# Nanobody swaps against an RloB-like protein

Target, an RloB-like protein: MPEDIEGTGRNTQSLVDEALRLKQLYEKEYNRPVDRLWTVFDRDSFSASDFNNAVLRCQNSKPAIGCAWSNEAFELWYLLHFHYYNHNMSRKDYQGLIEDNLRPFVGDDYKYQKNSKVMYDLLKEHGSLENAIRNAKRLAGNFENRQDYANHNPCTTVWQLVEELMELK

Starting nanobody, numbered sequentially along its chain: EVQLLESGGGLVQPGGSLRLSCAASGRSSSDSIVAWFRQAPGKERELVSEIDSDGKQYYADSVKGRFTISRDNSKNTLYLQMNSLKPEDTAVYYCNAFRDQNFQFPFYWGQGTLVTVSS

Predicted complex (target, then binder):
Amino acid sequence: MPEDIEGTGRNTQSLVDEALRLKQLYEKEYNRPVDRLWTVFDRDSFSASDFNNAVLRCQNSKPAIGCAWSNEAFELWYLLHFHYYNHNMSRKDYQGLIEDNLRPFVGDDYKYQKNSKVMYDLLKEHGSLENAIRNAKRLAGNFENRQDYANHNPCTTVWQLVEELMELK
Amino acid sequence: EVQLLESGGGLVQPGGSLRLSCAASGRSSSDSIVAWFRQAPGKERELVSEIDSDGKQYYADSVKGRFTISRDNSKNTLYLQMNSLKPEDTAVYYCNAFRDQNFQFPFYWGQGTLVTVSS
């Protein structure tokens, strides 16, 4: 039980509070410290202030909480498995591009469905995780050291979570 | 070792002005001091202004036109000129610096300087 993934669907401040609450409950129930805590969330459902505050709270926690966010949406991370994209697109635009890239492999009638397990399997077989990491890092470089994270679009930090998971043995 | 020290805070009347400074101590600091944040009592810390590597300035909407950020790279000092101050600007003001090569913990903070805007 070295990692646990929970979805809350709440605002970003509530998300961090809930993550900390679950950490405490987990540590109490299993009598073990949680080694790493990560939050995963999208920009497009939150105000700029709430989004920025969630990132700041994660960075300033002791120990720091991982922050795997995507602007505008998690579908950007999926798309980066195929190609580098560096212009603003809606969640629907990302879905269309994902369909375009997967149809050669899974059929012309493929329609995107929001299902992380299905997407993981499809991207593992037909995408490139190495490309996704490289492309995400390249996107992050466009914003250098700016701290107005809600304005970093397109950008995703999911690659940081993925690299940490790849280090687990 | 690098420390950031904010100064220039104080008590000022509405409509008044203050100039904040943030400097790194120690001769070894090469980190860029890049942003001002503030934290009002009972509120979360929020970004006020930042300056990027090209010198372009960014401001929160609540301070645009009233605050001006600047940086003197020769002194490794960041400034915030605050004009037309309002009671809503009352907060502890923090600077932070960019710590290269660490995306998980990219920034570190000064101790803060208190600004109180009150009649």

Every structure and every verdict on binding here is a prediction from a modelled interface, not a measurement.

1. Q: What happens when the binder swaps isoleucine 33 to asparagine and phenylalanine 103 to tyrosine? A: By the model, it is far less likely to bind. In the starting design, Ile33 in CDR1 has no steady partner, while Phe103 in CDR3 rests on target Trp159. The variant cannot be placed reliably, so contacts offer no explanation. The starting design remains the incumbent.

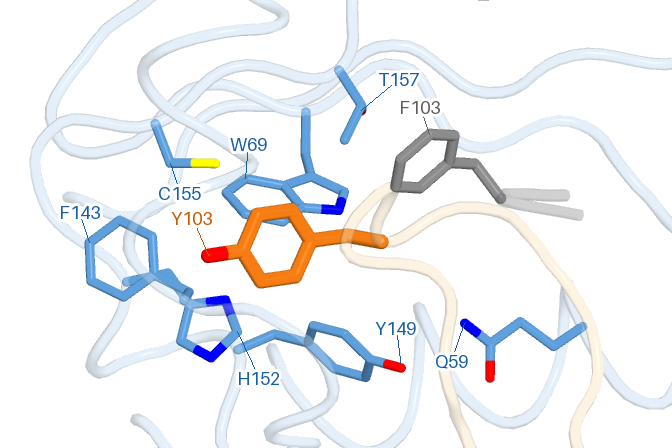
Phenylalanine 103 to tyrosine, overlaid on the earlier pose near target Trp69, Tyr149 and His152, with the old side chain gray, the new one orange and target residues blue. Dashes in these pictures mark polar contacts in a single prediction; the discussion ignores those that don't recur across predictions.

2. Q: What about valine 34 to leucine, again with phenylalanine 103 to tyrosine? A: Predicted binding is much less likely, and the incumbent stays. Val34 in CDR1 only grazes target Gln147, and no dependable pose shows where either new side chain goes. Both rounds so far alter the ring against target Trp159, which makes that swap a suspect, though neither isolates it.

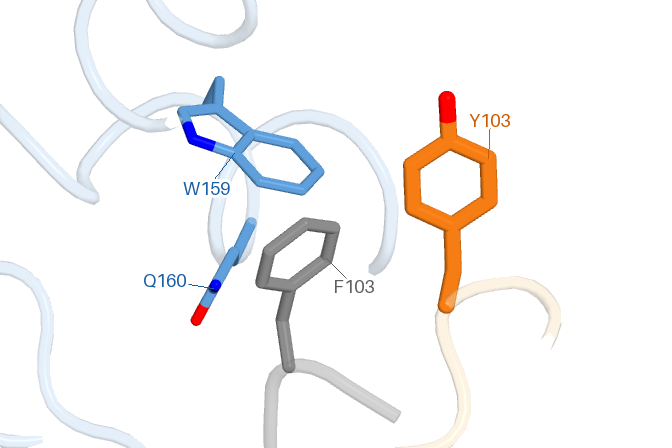
Phenylalanine 103 to tyrosine, overlaid on the earlier pose beside target Trp159 and Gln160.

3. Q: How do phenylalanine 98 to lysine and phenylalanine 107 to serine fare in CDR3? A: The design is more likely to bind, by the model, and becomes the incumbent. Both old rings lie against target Asn145 and Gln147. Lys98 keeps those partners and Ser107 hydrogen-bonds to Gln147, so polar side chains may suit this amide-rich loop better. The pose also shifts. Binder Phe103 moves from target Trp159 into a pocket that includes Trp69, Tyr149 and His152, and its backbone bonds to target Gln59. Binder Gln101 and Asn102 reach target Glu144 and Gln160, while binder Phe105 and Trp109 lose contacts. Neither swap can take sole credit.

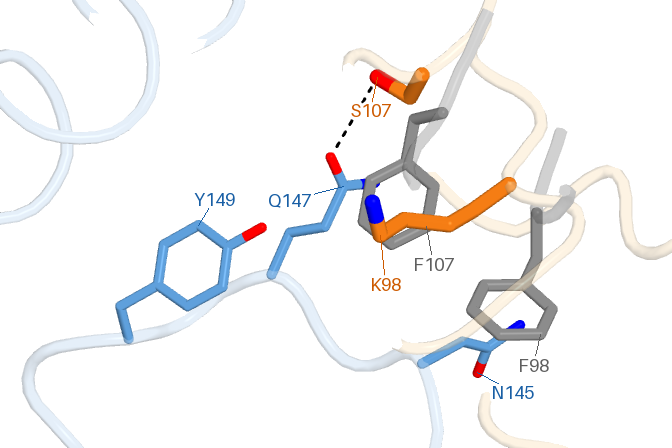
Phenylalanine 98 to lysine and phenylalanine 107 to serine, with target Asn145, Gln147 and Tyr149.

4. Q: What follows from aspartate 52 to threonine and glutamine 104 to arginine? A: The model finds binding far less likely, so both are dropped. Asp52 in CDR2 touches target Arg146 but sits near the like charge of Glu144. Gln104 in CDR3 fits against target Trp38 and hydrogen-bonds to Gln160 and the Cys67 backbone. No reliable pose emerges; perhaps the longer arginine disrupts that fit, outweighing any relief from repulsion.

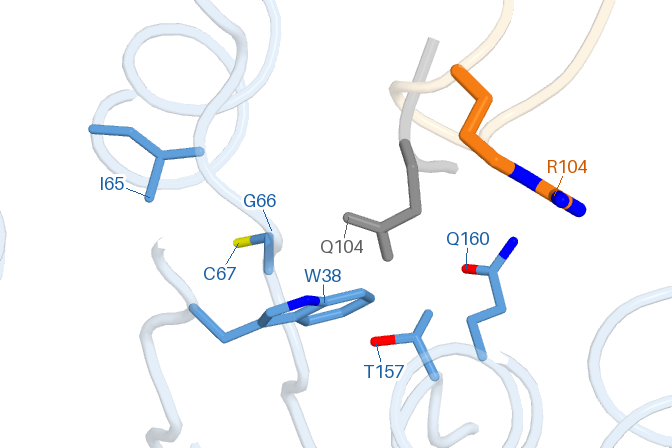
Glutamine 104 to arginine, overlaid on the earlier pose near target Trp38, Cys67 and Gln160.

5. Q: What if lysine 98 to phenylalanine accompanies phenylalanine 103 to tyrosine? A: The variant is computed to be far less likely to bind, and the incumbent holds. Binder Lys98 lies along target Asn145 and Gln147, and binder Phe103 fills the pocket. Their replacements have no trustworthy placement. Returning a ring to the polar loop may be costly, but the two effects cannot be separated.

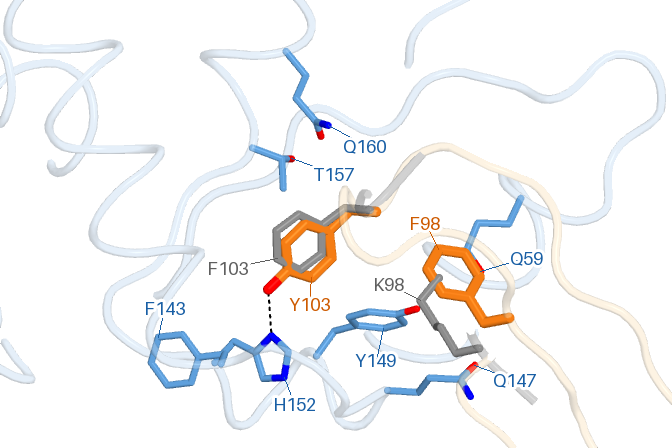
Lysine 98 to phenylalanine and phenylalanine 103 to tyrosine, with target Gln147, Tyr149 and His152.

6. Q: How does the binder take serine 32 to tyrosine and glutamine 101 to isoleucine? A: It becomes much less likely to bind, by the model, and neither swap is kept. Ser32 in CDR1 has no lasting contact, whereas Gln101 in CDR3 touches target Asn145 and hydrogen-bonds to the Glu144 backbone. Isoleucine's side chain cannot make that bond and tyrosine adds bulk, but the new pose is too uncertain to show which matters.

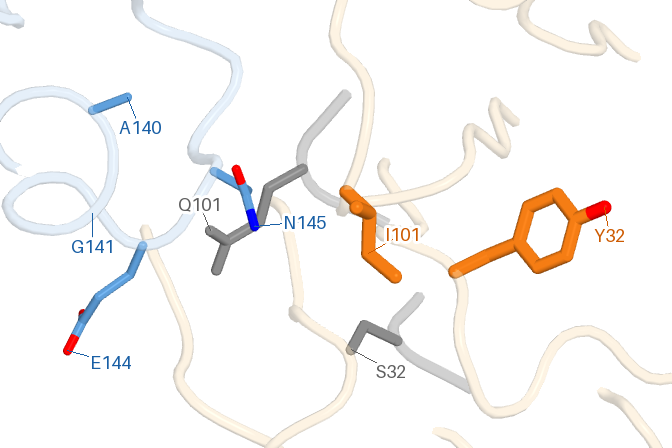
Serine 32 to tyrosine and glutamine 101 to isoleucine, with target Glu144 and Asn145.

7. Q: And tyrosine 58 to phenylalanine with glutamine 101 to glutamate? A: Modelled binding is far less likely, leaving the incumbent in place. Tyr58 in CDR2 hydrogen-bonds to target Arg146, and phenylalanine lacks its hydroxyl. Glutamate would bring a negative charge to where binder Gln101 meets target Glu144. Either could hurt, though no firm pose confirms it.

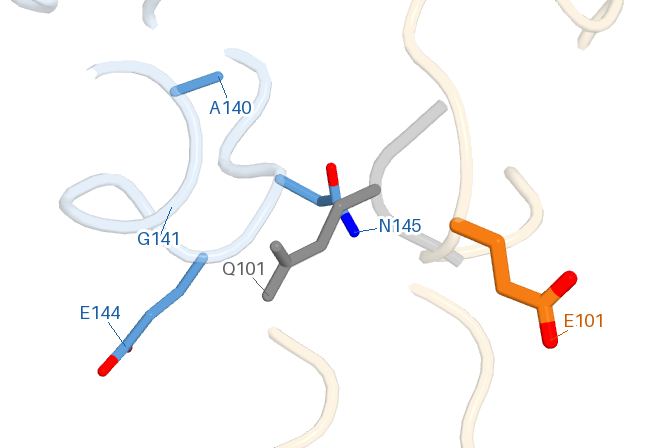
Glutamine 101 to glutamate, with target Ala140, Gly141, Glu144 and Asn145.

8. Q: What do glutamine 104 to arginine and serine 107 to phenylalanine do? A: They make the design far less likely to bind, by the model, and are discarded. Both replace hydrogen-bonding residues: binder Gln104 engages target Cys67 and Gln160, and binder Ser107 engages target Gln147. The variant finds no convincing position, possibly because larger side chains disturb both attachments.

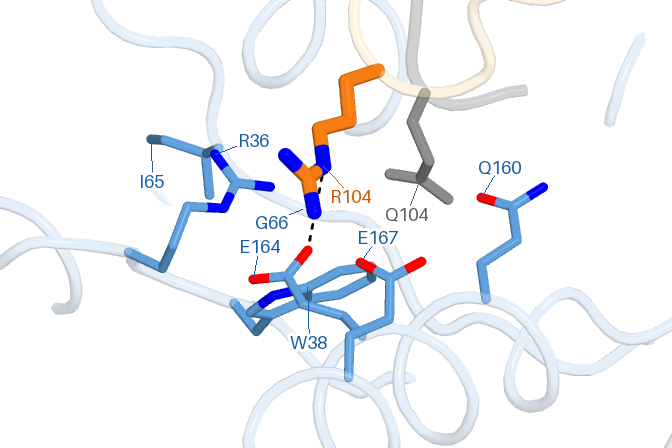
Glutamine 104 to arginine, with target Arg36, Trp38, Gln160 and Glu164.

9. Q: What comes of aspartate 52 to glutamate and proline 106 to glycine? A: The predicted chance of binding falls sharply, so the incumbent stands. Glutamate lengthens binder Asp52 while keeping its negative charge, which lies near target Glu144. Pro106 only brushes target Gln59 and Asn60, but glycine could loosen CDR3. Without a dependable pose, this remains conjecture.

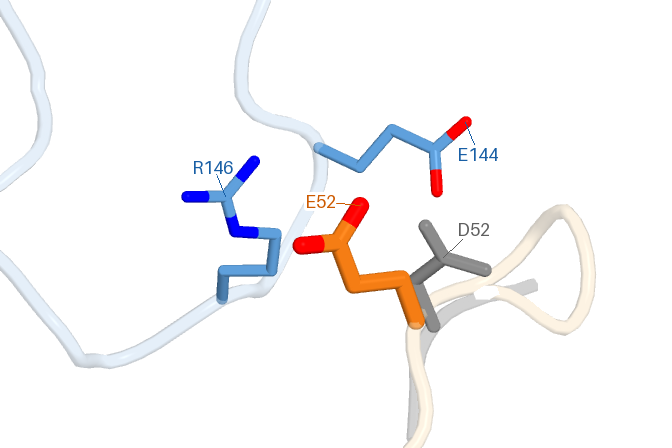
Aspartate 52 to glutamate, overlaid on the earlier pose beside target Glu144 and Arg146.

10. Q: What do isoleucine 33 to asparagine and phenylalanine 103 to tyrosine do on the present incumbent? A: By the model, the design is far more likely to bind, and it takes over as incumbent. Where Ile33 has no steady contact, Asn33 hydrogen-bonds to the backbone of target Glu144 and Asn145. Tyr103 keeps the pocket contacts and adds a hydrogen bond to target His152. Binder Glu50 gains a bond to target Gln147 but loses one to Asp148, and the backbone of binder Asp100 bonds to target Asn145. These same swaps lose in round 1, so their value depends on Lys98, Ser107 or both, plausibly through the shifted pose.

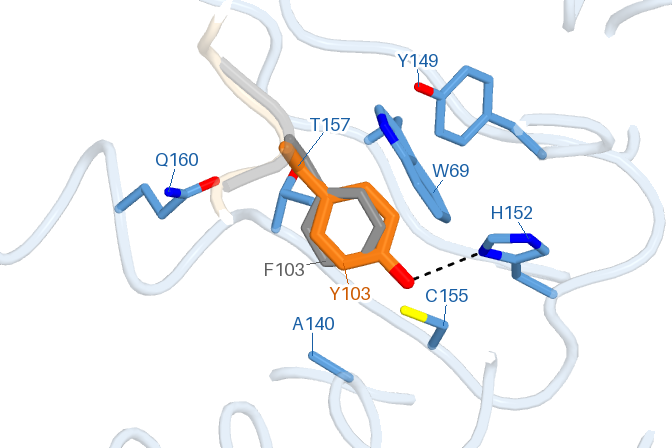
Phenylalanine 103 to tyrosine, among target Trp69, Ala140, Tyr149, His152, Cys155 and Thr157.

11. Q: How about alanine 35 to glycine and proline 106 to threonine? A: The model rates binding much less likely, and neither is carried forward. Ala35 in CDR1 scarcely meets target Gln147, and binder Pro106 only skims target Gln59 and Asn60. Such faint contacts do not explain the result, and the variant's pose is unresolved. Both swaps may give the backbone too much freedom.

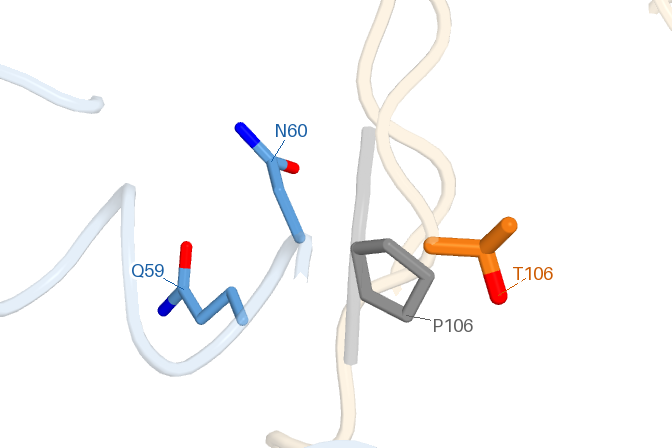
Proline 106 to threonine, beside target Gln59 and Asn60.

12. Q: What is the effect of glutamine 101 to serine and tyrosine 103 to histidine? A: Binding is far less likely, by the model, so the incumbent remains. Like the glutamine, Ser101 touches target Asn145. His103 keeps target Gln59, Tyr149 and Thr157 but loses Trp69, Ala140, His152 and Cys155, suggesting that the smaller ring underfills the pocket. Binder Lys98 and Asp100 also let go of target Asn145, although binder Asn33 gains a bond to it.

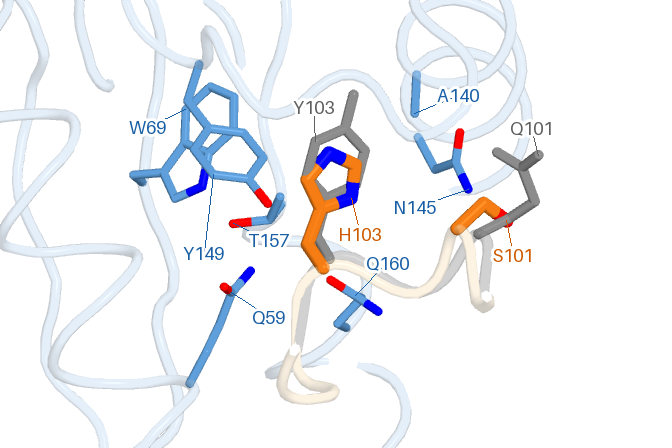
Glutamine 101 to serine and tyrosine 103 to histidine, with target Trp69, Asn145, Tyr149 and Thr157.

13. Q: Where do lysine 98 to methionine and tyrosine 103 to phenylalanine lead? A: To a design predicted far less likely to bind, which is set aside. Methionine removes the charged tip of the side chain lying along target Asn145 and Gln147, and phenylalanine removes the hydroxyl available to target His152. No credible pose results, which hints that similar shape cannot replace these polar groups.

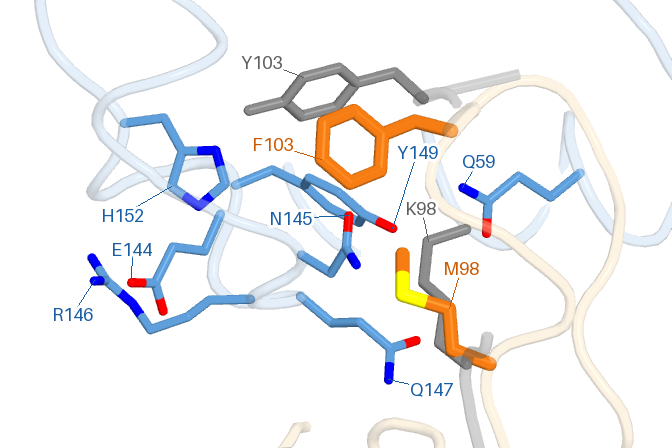
Lysine 98 to methionine and tyrosine 103 to phenylalanine, with target Asn145, Gln147 and His152.

14. Q: What about tyrosine 103 to tryptophan and serine 107 to lysine? A: The computed likelihood of binding drops steeply, and the incumbent is unchanged. Tryptophan may be too large for the pocket that binder Tyr103 occupies, and lysine may overshoot the bond from binder Ser107 to target Gln147. The uncertain pose leaves both ideas open.

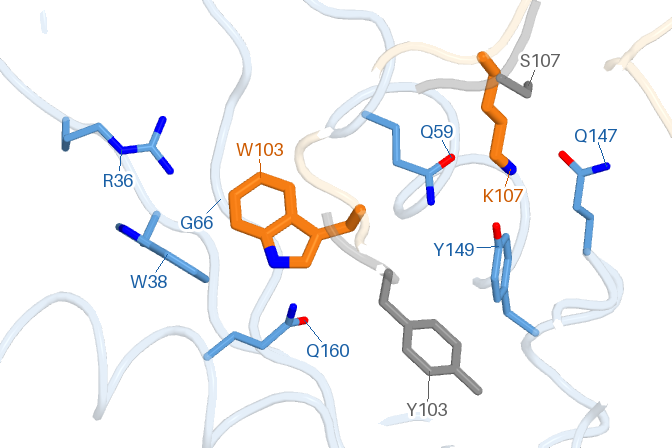
Tyrosine 103 to tryptophan and serine 107 to lysine, overlaid on the earlier pose near target Gln59, Gln147 and Tyr149.

15. Q: How do glutamate 50 to aspartate and tyrosine 103 to phenylalanine fare? A: The variant is far less likely to bind, by the model, and is not kept. In CDR2, the shorter Asp50 retains the bond to the backbone of target Gln147 but loses the side-chain bond and the contact with Arg146, while staying near the like charge of Asp148. Phe103 loses target His152 and Cys155, and binder Asn33 loses its bonds to the target backbone. Small trims thus seem to unsettle a wider network.

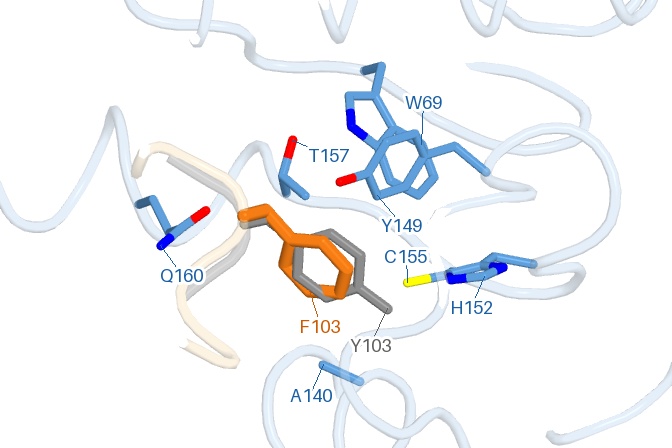
Tyrosine 103 to phenylalanine, among target Trp69, Tyr149, His152 and Cys155.

16. Q: What happens with phenylalanine 105 to proline and proline 106 to serine? A: The model makes binding much less likely, so the incumbent continues. Both original CDR3 residues lightly touch the target around Gln59, too little to explain the outcome. The variant has no settled pose; moving the proline may bend the loop carrying binder Tyr103 and Gln104.

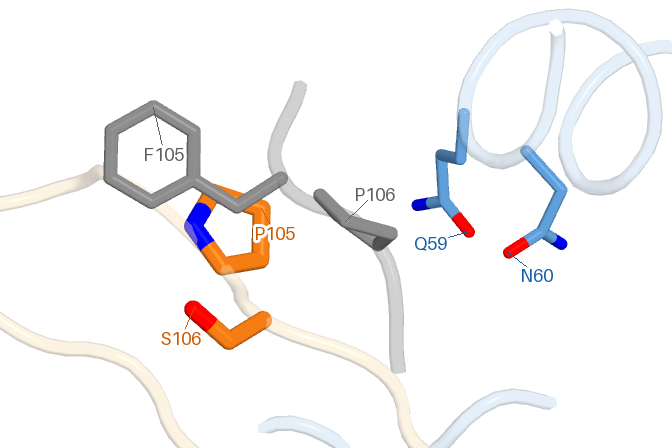
Phenylalanine 105 to proline and proline 106 to serine, overlaid on the earlier pose beside target Gln59 and Asn60.

17. Q: And tyrosine 103 to phenylalanine with glutamine 104 to arginine? A: Predicted binding is far less likely, and both swaps are dropped. They put the hydrogen bonds to target His152, Cys67 and Gln160 at risk, and no reliable pose is found. Arginine at binder position 104 also loses in rounds 4 and 8, which casts suspicion on it without isolating it.

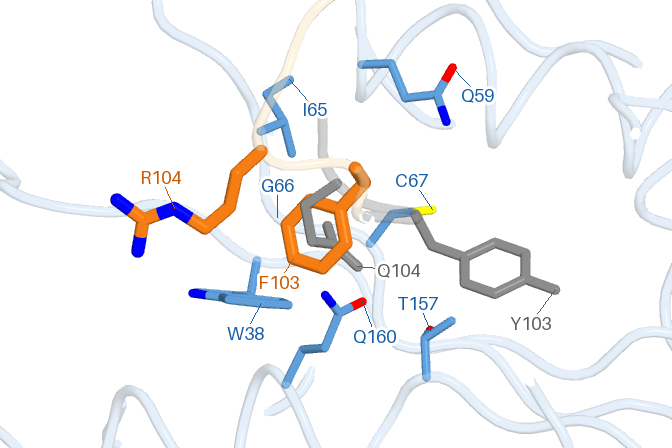
Tyrosine 103 to phenylalanine and glutamine 104 to arginine, overlaid on the earlier pose near target Trp38, Cys67 and Gln160.

18. Q: What results from lysine 98 to leucine and proline 106 to arginine? A: By the model, the design is far less likely to bind, and the incumbent stays. The binder adopts a different pose. Position 98 leaves target Asn145 and Gln147 for His83, Tyr85 and Leu97, while position 106 leaves target Gln59 and Asn60 to form a salt bridge with target Asp100. These contacts apparently cannot make up for the former site.

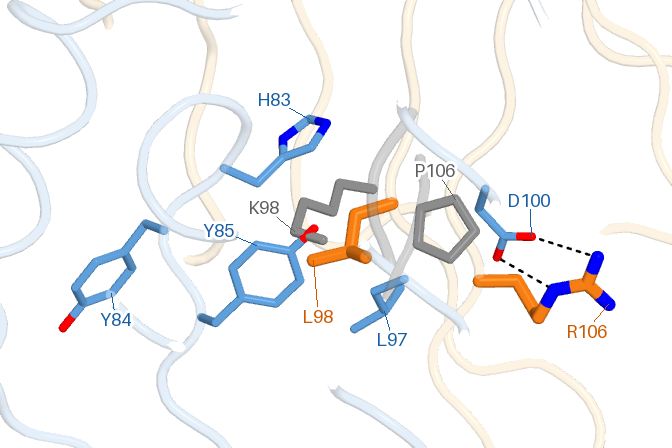
Lysine 98 to leucine and proline 106 to arginine, with the old binder overlaid on the new pose near target His83, Tyr85, Leu97 and Asp100.

The best design overall comes from round 10. It carries Asn33, Lys98, Tyr103 and Ser107 and is predicted to be far more likely to bind than the start, with moderate confidence in its modelled interface.

Final sequence: EVQLLESGGGLVQPGGSLRLSCAASGRSSSDSNVAWFRQAPGKERELVSEIDSDGKQYYADSVKGRFTISRDNSKNTLYLQMNSLKPEDTAVYYCNAKRDQNYQFPSYWGQGTLVTVSS

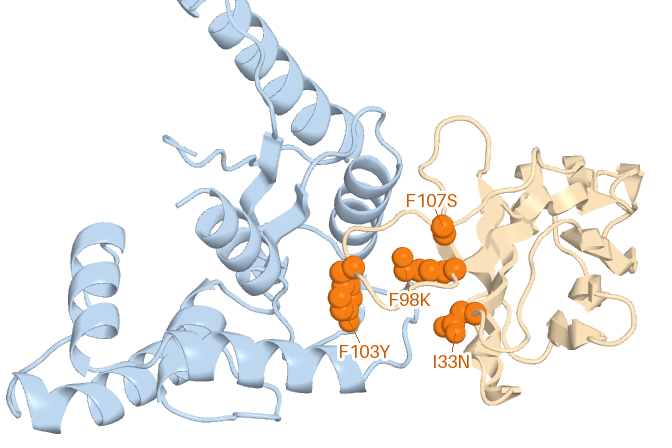
The whole final complex, with the target pale blue, the binder pale orange and side chains that differ from the start as orange spheres.

What does this target want from a binder? The predictions favor polar partners for its loop from Glu144 to Asp148: binder Asn33 to bond with the backbone, Lys98 to lie along it, and Glu50, Asn96 and a small Ser107 to bond with target Gln147. They favor tyrosine at binder position 103, with its ring in the pocket around target Trp69 and Tyr149 and a hydrogen bond to His152. Beside it, the amides of binder Asn102 and Gln104 engage target Gln160, while framework Phe37 rests on target Leu56 and Gln147.

The predictions argue against hydrophobic residues at binder position 98, other rings at 103 in this pose, arginine at 104, bulk at 107 and replacing Pro106. Because every swap comes paired, these single-position preferences are inferences. They also depend on context, since the same pair can lose on one design and win on another.